# Designing a minibinder for a DUF2521 family protein

The target is a DUF2521 family protein from Bacillaceae.

Target sequence: MGVIFTFKEKRRQKQMIFEKRALRELSLESLRASISRFLKEQPIKNRSIESIMEDYFLESAIESYLLGARYSKFSYYGEQVDAIRNRSLEEEKHLVNHLYHYFYFAGGLEDAANKQEVIYEKCKGFVETWWREGFHKGERRYKLRLIR

Starting binder sequence: SRRREREEDLDEFIEALMLFREVMRLMRKSGPDDDGFFEAMIEIYRLFLELFRLRERKDSDEEEIEEITEELKEMLKEVIKALKELEEEEEEEE

Computed backbone of the complex, before any changes:
């Protein structure tokens, strides 16, 4: 009981330390600009829900960034980025689906299915942008041995 | 020193981000739909936005940044507490 609990707690702490280190490299200016740009291009009609969409985009950017950072270690071993993204594909899909779900319920998709596909691809692009940002920052940190 | 103070401020901001991640994780489980939670989330983002602006400027008041960061952390902790209590109530009803 105590040994199993201690192991799980140590894994949790190690994950939190990694995440905090990765977040120290997060560009706040880029984050603010990215969210503002997306919402300007895809205005949300329901004012009440629009007010909280910024939180959902902030969450999405943070989680996508941390996912890319976590996978950057495989670049240290010489693997190409596209192959590495395949390793995270299911986790990325969950992030895209969650962001699209929030945007859909925010009333930004009153139009037909053809707009739905465009919006889904934009959500996918947003997640990929932040995944790549986290990946590149983590890649630099591994190269400089700051994460190990 | 100034570098040490900047690192301490960044640490506090990172803690706020970690608390925010916990809020969003809990919201996915319980999905609150009352006006109180919506207003809290709006204020949380407003405080983050204000911190983004202040931390981008080199002439920002460090005391103001610290005060807003503390306010943000306290609000996030209160929301976490409320969401955990809601989750526990729903589990007991099931």
């Amino acid at each position: 009981m105590g040994v199993i609990f201690t192991f799980k707690e140590k894994r949790r702490q190690k994950q939190m330390i990694f995440e905090k280190r990765a977040l120290r490299e997060l560009s706040l200016e880029s984050l603010r600009a990215s969210i503002s740009r997306f919402l300007k291009e895809q205005p949300i009609k329901n004012r009440s829900i629009e007010s909280i969409m910024e939180d959902y985009f902030l969450e999405s950017a943070i989680e996508s960034y941390l996912l890319g950072a976590r996978y950057s270690k495989f670049s240290y071993y010489g693997e190409q980025v596209d192959a590495i993204r395949n390793r995270s594909l299911e986790e990325e899909k969950h992030l895209v689906n969650h962001l699209y779900h929030y945007f859909y319920f925010a009333g930004g998709l009153e139009d037909a299915a053809n707009k739905q596909e465009v919006i889904y691809e934009k959500c996918k692009g947003f997640v990929e942008t932040w995944w790549r940002e986290g990946f590149h920052k983590g890649e630099r940190r591994y190269k400089l041995r700051l994460i190990r | 020193s100034r570098r040490r103070e900047r690192e301490e401020d960044l640490d506090e901001f990172i803690e706020a981000l970690m608390l925010f991640r916990e809020v969003m994780r809990l919201m996915r489980k319980s999905g609150p739909d009352d006006d109180g939670f919506f207003e809290a989330m709006i204020e949380i983002y407003r405080l983050f936005l204000e911190l983004f602006r202040l931390r981008e400027r080199k002439d920002s008041d460090e005391e103001e940044i610290e005060e807003i960061t503390e306010e943000l952390k306290e609000m996030l902790k209160e929301v976490i507490k409320a969401l955990k209590e809601l989750e526990e109530e729903e589990e007991e009803e099931e």

All structures and binding changes here come from computer predictions, with nothing measured in the lab.

## The second helix and the target's Leu58

The first candidate changes binder leucine 10 to isoleucine and phenylalanine 48 to leucine, and it ends up with far weaker predicted binding. Ile10, on the first helix, still meets the target's Arg24, and Leu48, on the second, still meets Leu58. But binder Tyr45 trades Leu58 for a hydrogen bond to Glu54, and Leu17 leaves the target's Leu23. Even conservative substitutions seem able to unsettle their neighbours.

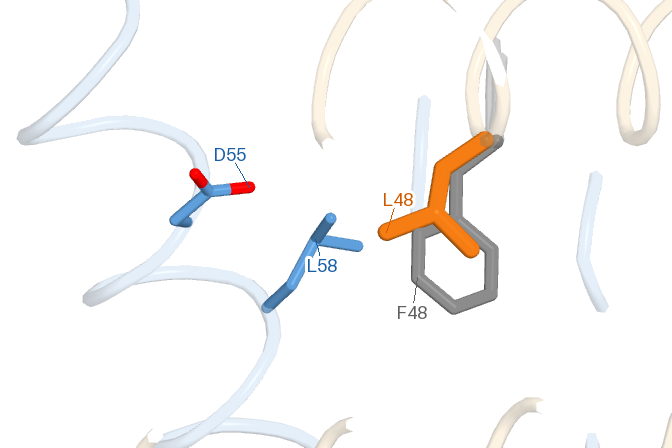
Phenylalanine 48 to leucine beside target Asp55 and Leu58, with the old side chain gray, the new one orange and target residues blue. The close-ups each come from a single predicted structure, whose polar contacts are dashed; the text goes by what most predictions agree on, which may be fewer bonds.

With tyrosine 45 to phenylalanine and glutamate 56 to arginine, both on the second helix, the binder is likely much looser than the working design, still the starting sequence. Phe45 keeps its hold on the target's Glu54 and Leu58. Arg56, however, replaces a salt bridge to the target's Arg32 with a clash of positive charges, a plausible cause of the drop.

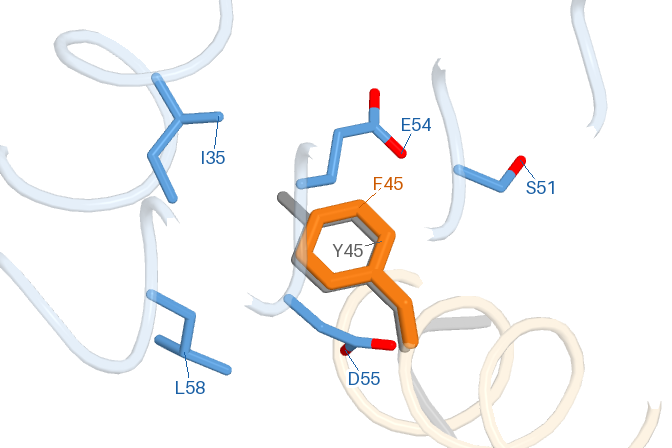
Tyrosine 45 to phenylalanine among target Ile35, Ser51, Glu54, Asp55 and Leu58.

## Along the first helix

The predicted outcome for glutamate 7 to leucine, phenylalanine 13 to glutamine and methionine 18 to alanine is a large loss against the working design. Glu7 only grazes the target, but Phe13 normally covers its Leu28, and Met18 lies across Met16, Glu19 and Lys20. The model cannot place this candidate reliably, perhaps because so much nonpolar surface is gone.

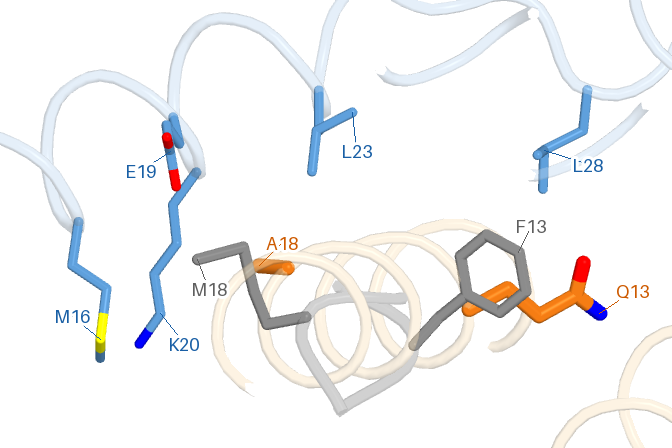
Methionine 18 to alanine and phenylalanine 13 to glutamine, with target Met16, Glu19, Lys20, Leu23 and Leu28.

As for arginine 21 to phenylalanine, methionine 27 to tyrosine and phenylalanine 38 to tyrosine, the binder is predicted to bind far worse. Again no dependable complex emerges. Met27 only brushes the target's Tyr56, and Phe38 touches Ile52. Arg21 seems to have the most to lose: it forms salt bridges with the target's Glu19 and Glu63, which an uncharged ring cannot do.

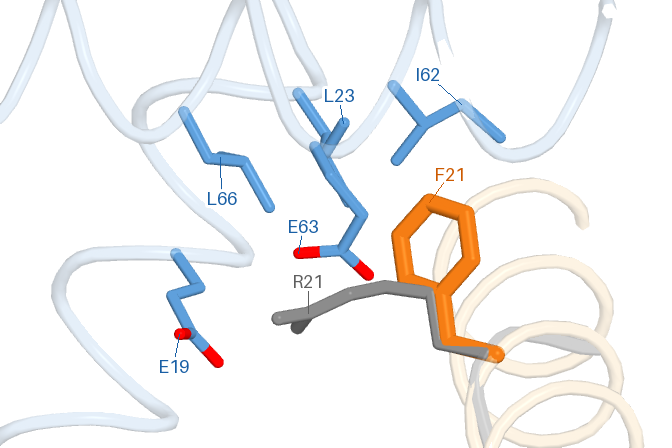
Arginine 21 to phenylalanine, overlaid on the earlier design's pose, with target Glu19, Leu23, Ile62, Glu63 and Leu66.

## Charged side chains on both helices

Changing phenylalanine 38 to arginine, arginine 53 to glutamate and glutamine in place of glutamate 94 likely tightens binding. On the second helix, Arg38 maintains the contact with the target's Ile52. Position 53, previously without a steady partner, now forms a salt bridge to the target's Arg32, while terminal Gln94 stays out of the interface. The charge reversal at 53 may help, though it is not tested alone. This candidate becomes the working design.

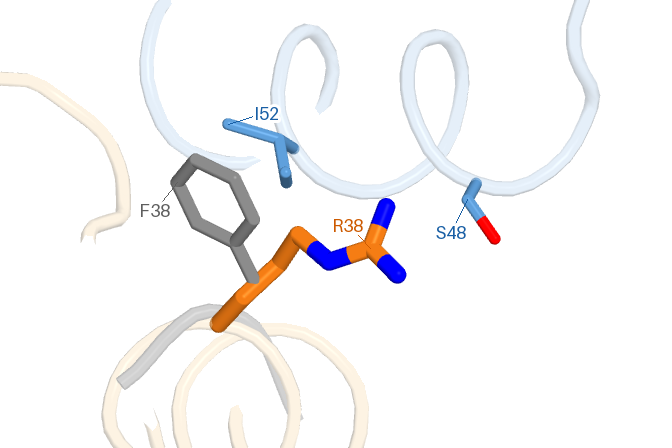
Phenylalanine 38 to arginine beside target Ser48 and Ile52.

For aspartate 11 to histidine, arginine 21 to lysine and arginine 55 to lysine, the predicted result relative to the new working design is a loss. Both lysines keep the partners their arginines had. His11, on the first helix, gives up the salt bridge to the target's Arg24, suggesting that a negative charge is useful there.

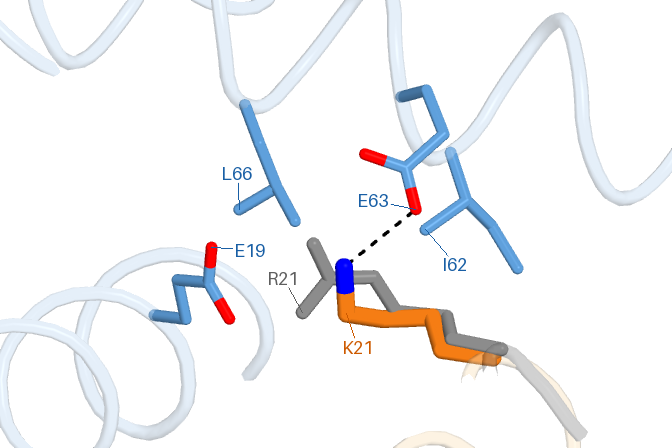
Arginine 21 to lysine among target Glu19, Ile62, Glu63 and Leu66.

With glutamate 15 to leucine, arginine 28 to glycine and phenylalanine 48 to leucine, the binder ends up binding far worse in the model. Leu15 loses the salt bridge to the target's Lys20. Gly28, late in the first helix, makes a backbone hydrogen bond to Tyr102 but forfeits the target's Glu59 and His98. Leu48 still reaches Leu58, so the lost charge pairs are natural suspects, though this is also the second poor showing for leucine at 48.

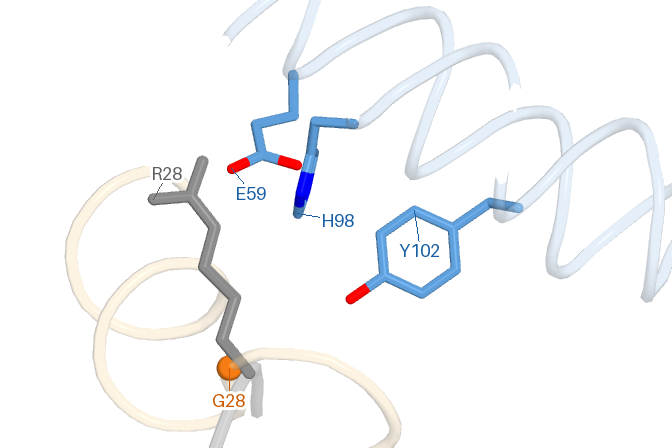
Arginine 28 to glycine with target Glu59, His98 and Tyr102.

## The nonpolar patch around the target's Leu23 and Leu28

After leucine 17 to alanine and phenylalanine 52 to leucine, binding is likely much looser than in the working design. Leu17 on the first helix normally rests against the target's Leu23, while Phe52 on the second spans Leu28, Leu31 and Arg32. The candidate has no trustworthy bound arrangement. Shrinking both side chains may leave this greasy patch poorly covered.

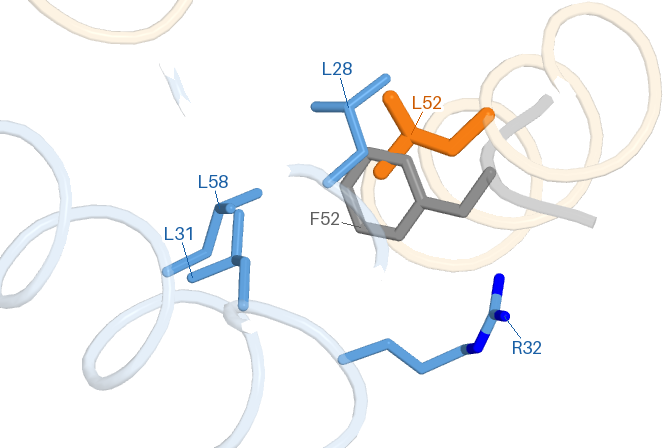
Phenylalanine 52 to leucine with target Leu28, Leu31, Arg32 and Leu58.

## The connecting loop and its flanking helices

The predicted outcome for arginine 28 to lysine, proline 32 to alanine and aspartate 34 to serine is a wash. Lys28 loses a hydrogen bond to the target's His98 but stays against it and preserves the salt bridge to Glu59, so either positive side chain seems adequate. The loop positions have no lasting target contact before or after. The working design stays as it is.

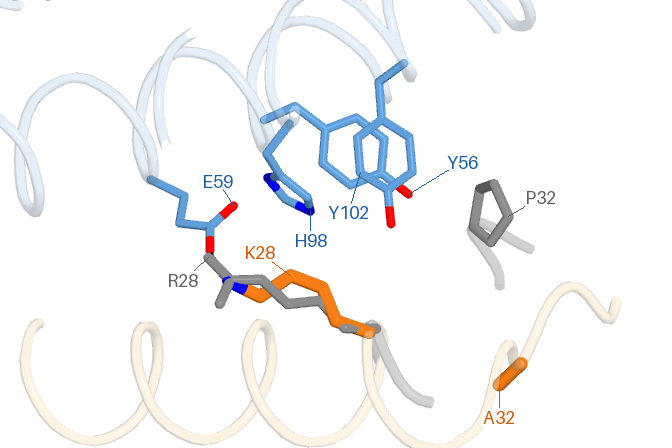
Arginine 28 to lysine and proline 32 to alanine, with target Tyr56, Glu59, His98 and Tyr102.

As for isoleucine 42 to methionine and glutamate 53 to proline, the binder is expected to bind about as well as before, and neither is kept. Met42 takes over the contact with the target's Ser51. Pro53 cannot pair with the target's Arg32, and binder Glu56 loses that salt bridge too. This tolerance is surprising, since proline also tends to disrupt helices, and it cautions against crediting the earlier gain to the Glu53 bridge.

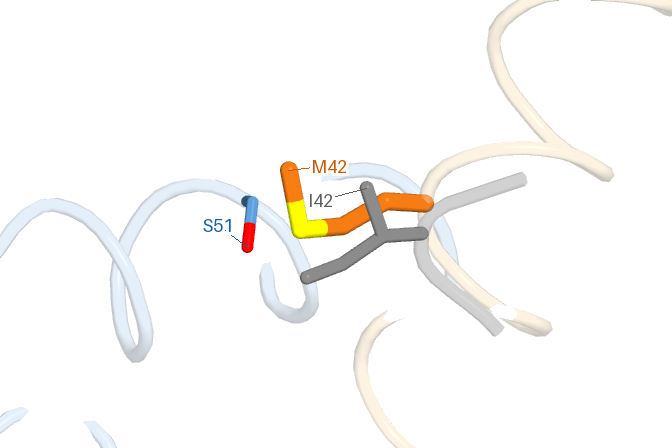
Isoleucine 42 to methionine beside target Ser51.

## The target's acidic surfaces

Methionine 18 to aspartate with tyrosine 45 to leucine likely makes a far looser binder. Met18 normally contacts the target's Met16 and Lys20, and Tyr45 stretches over Glu54, Asp55 and Leu58. The new complex is too uncertain to inspect. Both replacements are shorter, and Asp18 could put a negative charge near the target's Glu19.

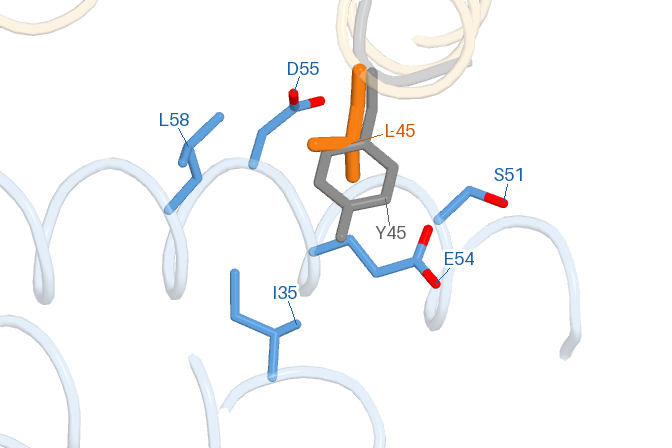
Tyrosine 45 to leucine, overlaid on the earlier design's pose, with target Ile35, Ser51, Glu54, Asp55 and Leu58.

Set against the working design, phenylalanine 20 to tryptophan, methionine 41 to phenylalanine and glutamate 53 to aspartate bring a large predicted loss. Trp20, midway along the first helix, keeps the target's Leu58 and Glu59 but loses Asp55 and Ile62. Phe41 hardly reaches Asp55, where methionine sat snugly, and Asp53 retains the bridge to Arg32. Binder Phe48 also leaves Leu58, suggesting that the bulkier rings fit poorly.

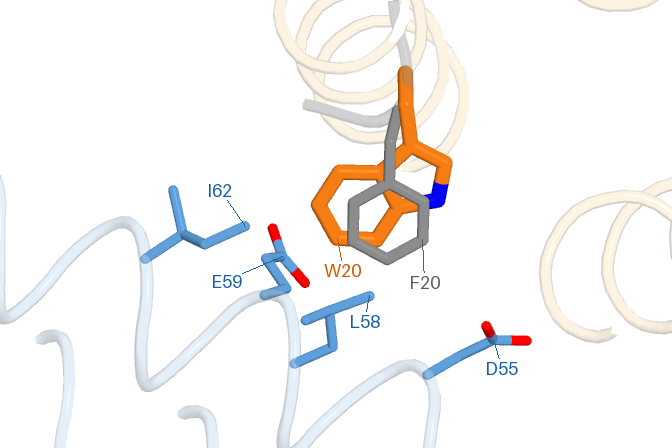
Trp in place of phenylalanine 20, among target Asp55, Leu58, Glu59 and Ile62.

With arginine 21 to histidine and proline 32 to phenylalanine, the binder ends up with much weaker modelled binding. Loop residue 32 still has no steady target partner. His21 hydrogen-bonds to the target's Glu59 and keeps Leu66, but loses Ile62 and the salt bridges to Glu19 and Glu63. Histidine is probably too short and too rarely charged for this site.

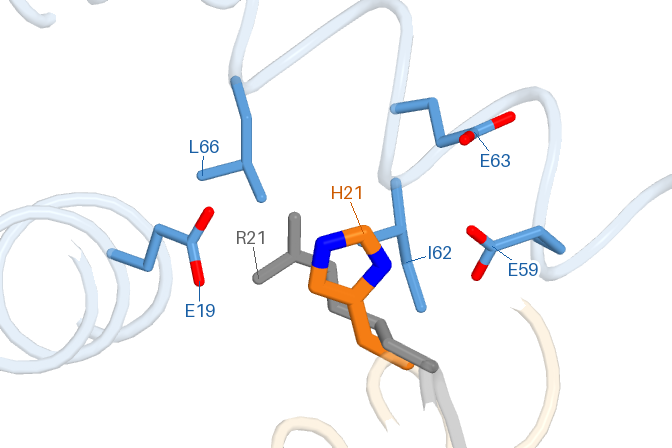
Arginine 21 to histidine with target Glu19, Glu59, Ile62, Glu63 and Leu66.

The combination of glutamate 7 to tyrosine, arginine 38 to serine and isoleucine 44 to arginine is likely far looser than the working design. Tyr7 still only skims the target's Arg24, Ser38 stays against Ile52, and Arg44 on the second helix even gains a salt bridge to Asp55. These local contacts do not explain the drop, although elsewhere binder Leu17 and Arg55 lose their leucine partners.

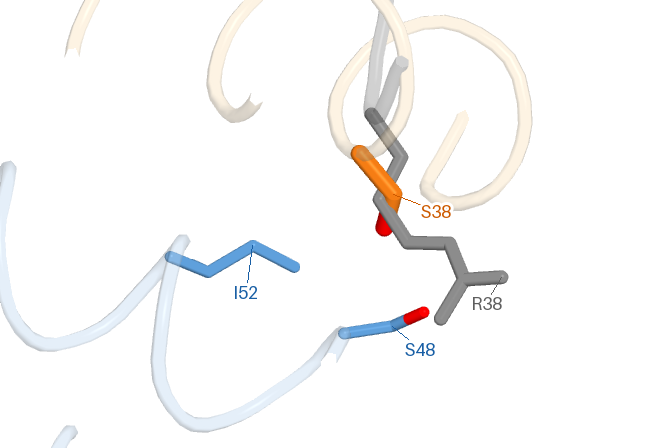
Arginine 38 to serine beside target Ser48 and Ile52.

## Around the target's Arg24 and Leu28

The computed outcome for phenylalanine 13 to serine and arginine 21 to lysine is a large loss. Lys21 again preserves its salt bridges, but Ser13 no longer reaches the target's Leu28, and binder Leu10, Leu17 and Arg55 all lose contacts. The earlier Lys21 candidate fell less far, which hints that the missing ring matters, without isolating it.

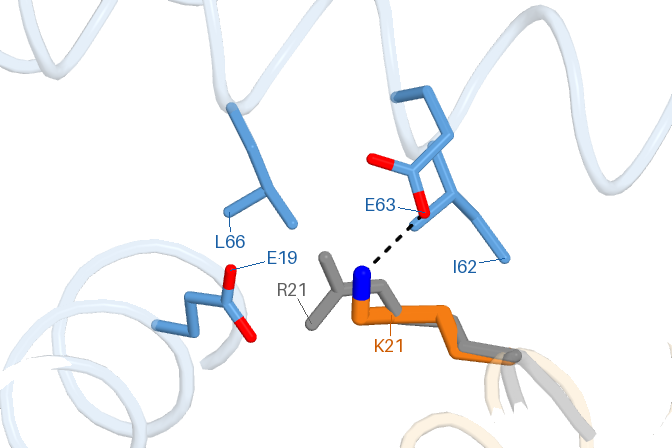
Arginine 21 to lysine with target Glu19, Ile62, Glu63 and Leu66.

As for aspartate 11 to tyrosine, methionine 41 to glutamate and phenylalanine 48 to asparagine, predicted binding is far worse. The model settles on no convincing complex. Judging from the old contacts, Tyr11 removes the charge pairing with the target's Arg24, Glu41 brings a like charge toward Asp55, and Asn48 offers a polar group to nonpolar Leu58.

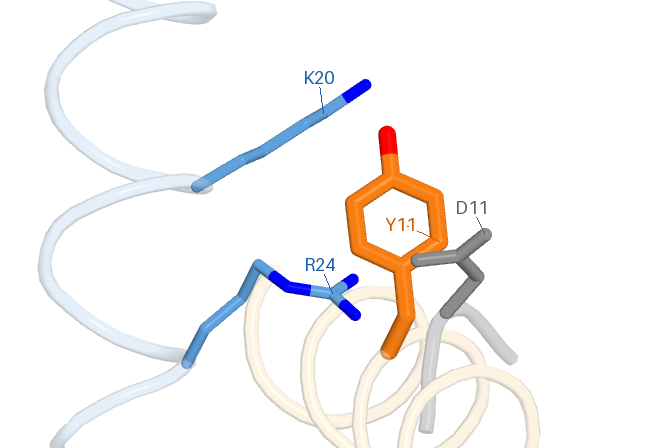
Aspartate 11 to tyrosine, overlaid on the earlier design's pose, with target Lys20 and Arg24.

Isoleucine 14 to valine together with arginine 55 to phenylalanine likely gives a tighter binder than the working design. The smaller Val14 still touches the target's Lys20, Leu23 and Arg24. Phe55, on the second helix, meets Leu28 as arginine did, but a nonpolar ring is plausibly a better match for leucine. Binder Met18 also picks up the target's Glu19, and Tyr45 reaches Ile35. Neither substitution can claim sole credit, and both are kept.

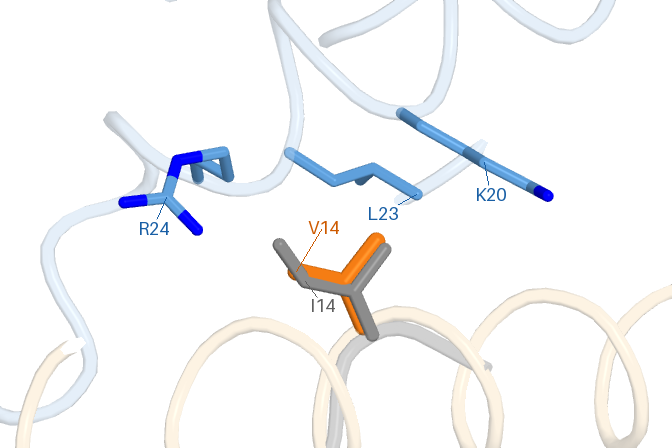
Isoleucine 14 to valine among target Lys20, Leu23 and Arg24.

## What the target wants

This last candidate is the best overall, carrying Val14, Arg38, Glu53, Phe55 and Gln94. Its interface is modelled with confidence, and its predicted binding is far better than the starting design's.

Final binder sequence: SRRREREEDLDEFVEALMLFREVMRLMRKSGPDDDGFREAMIEIYRLFLELFELFERKDSDEEEIEEITEELKEMLKEVIKALKELEEEEEEEQ

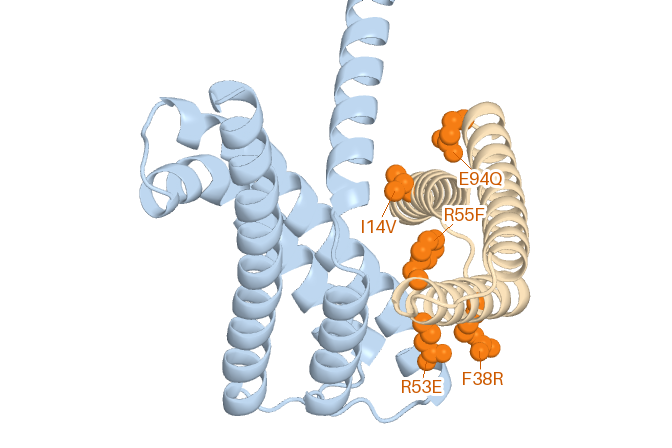
The whole final complex, with the target pale blue, the binder pale orange and side chains that differ from the start as orange spheres.

The predictions favor broad nonpolar coverage, though every candidate combines substitutions, so lessons about single positions are inferences. Binder Phe13, Phe52 and Phe55 cover the target's Leu28, while Val14 and Leu17 meet Leu23. Binder Phe20, Tyr45 and Phe48 surround Leu58, with methionines at 18 and 41 supplying flexible packing.

Around those patches, the predictions favor complementary charge: acidic binder residues at 11 and 15 facing the target's Arg24 and Lys20, arginine at 21 between Glu19 and Glu63, and arginine or lysine at 28 for Glu59. Glutamates at 53 and 56 suit the target's Arg32, although those bridges appear dispensable.

The predictions argue against shrinking the aromatic anchors or making them polar, adding bulk at binder positions 20 and 41, and placing like charges near the target's Arg32 or Asp55.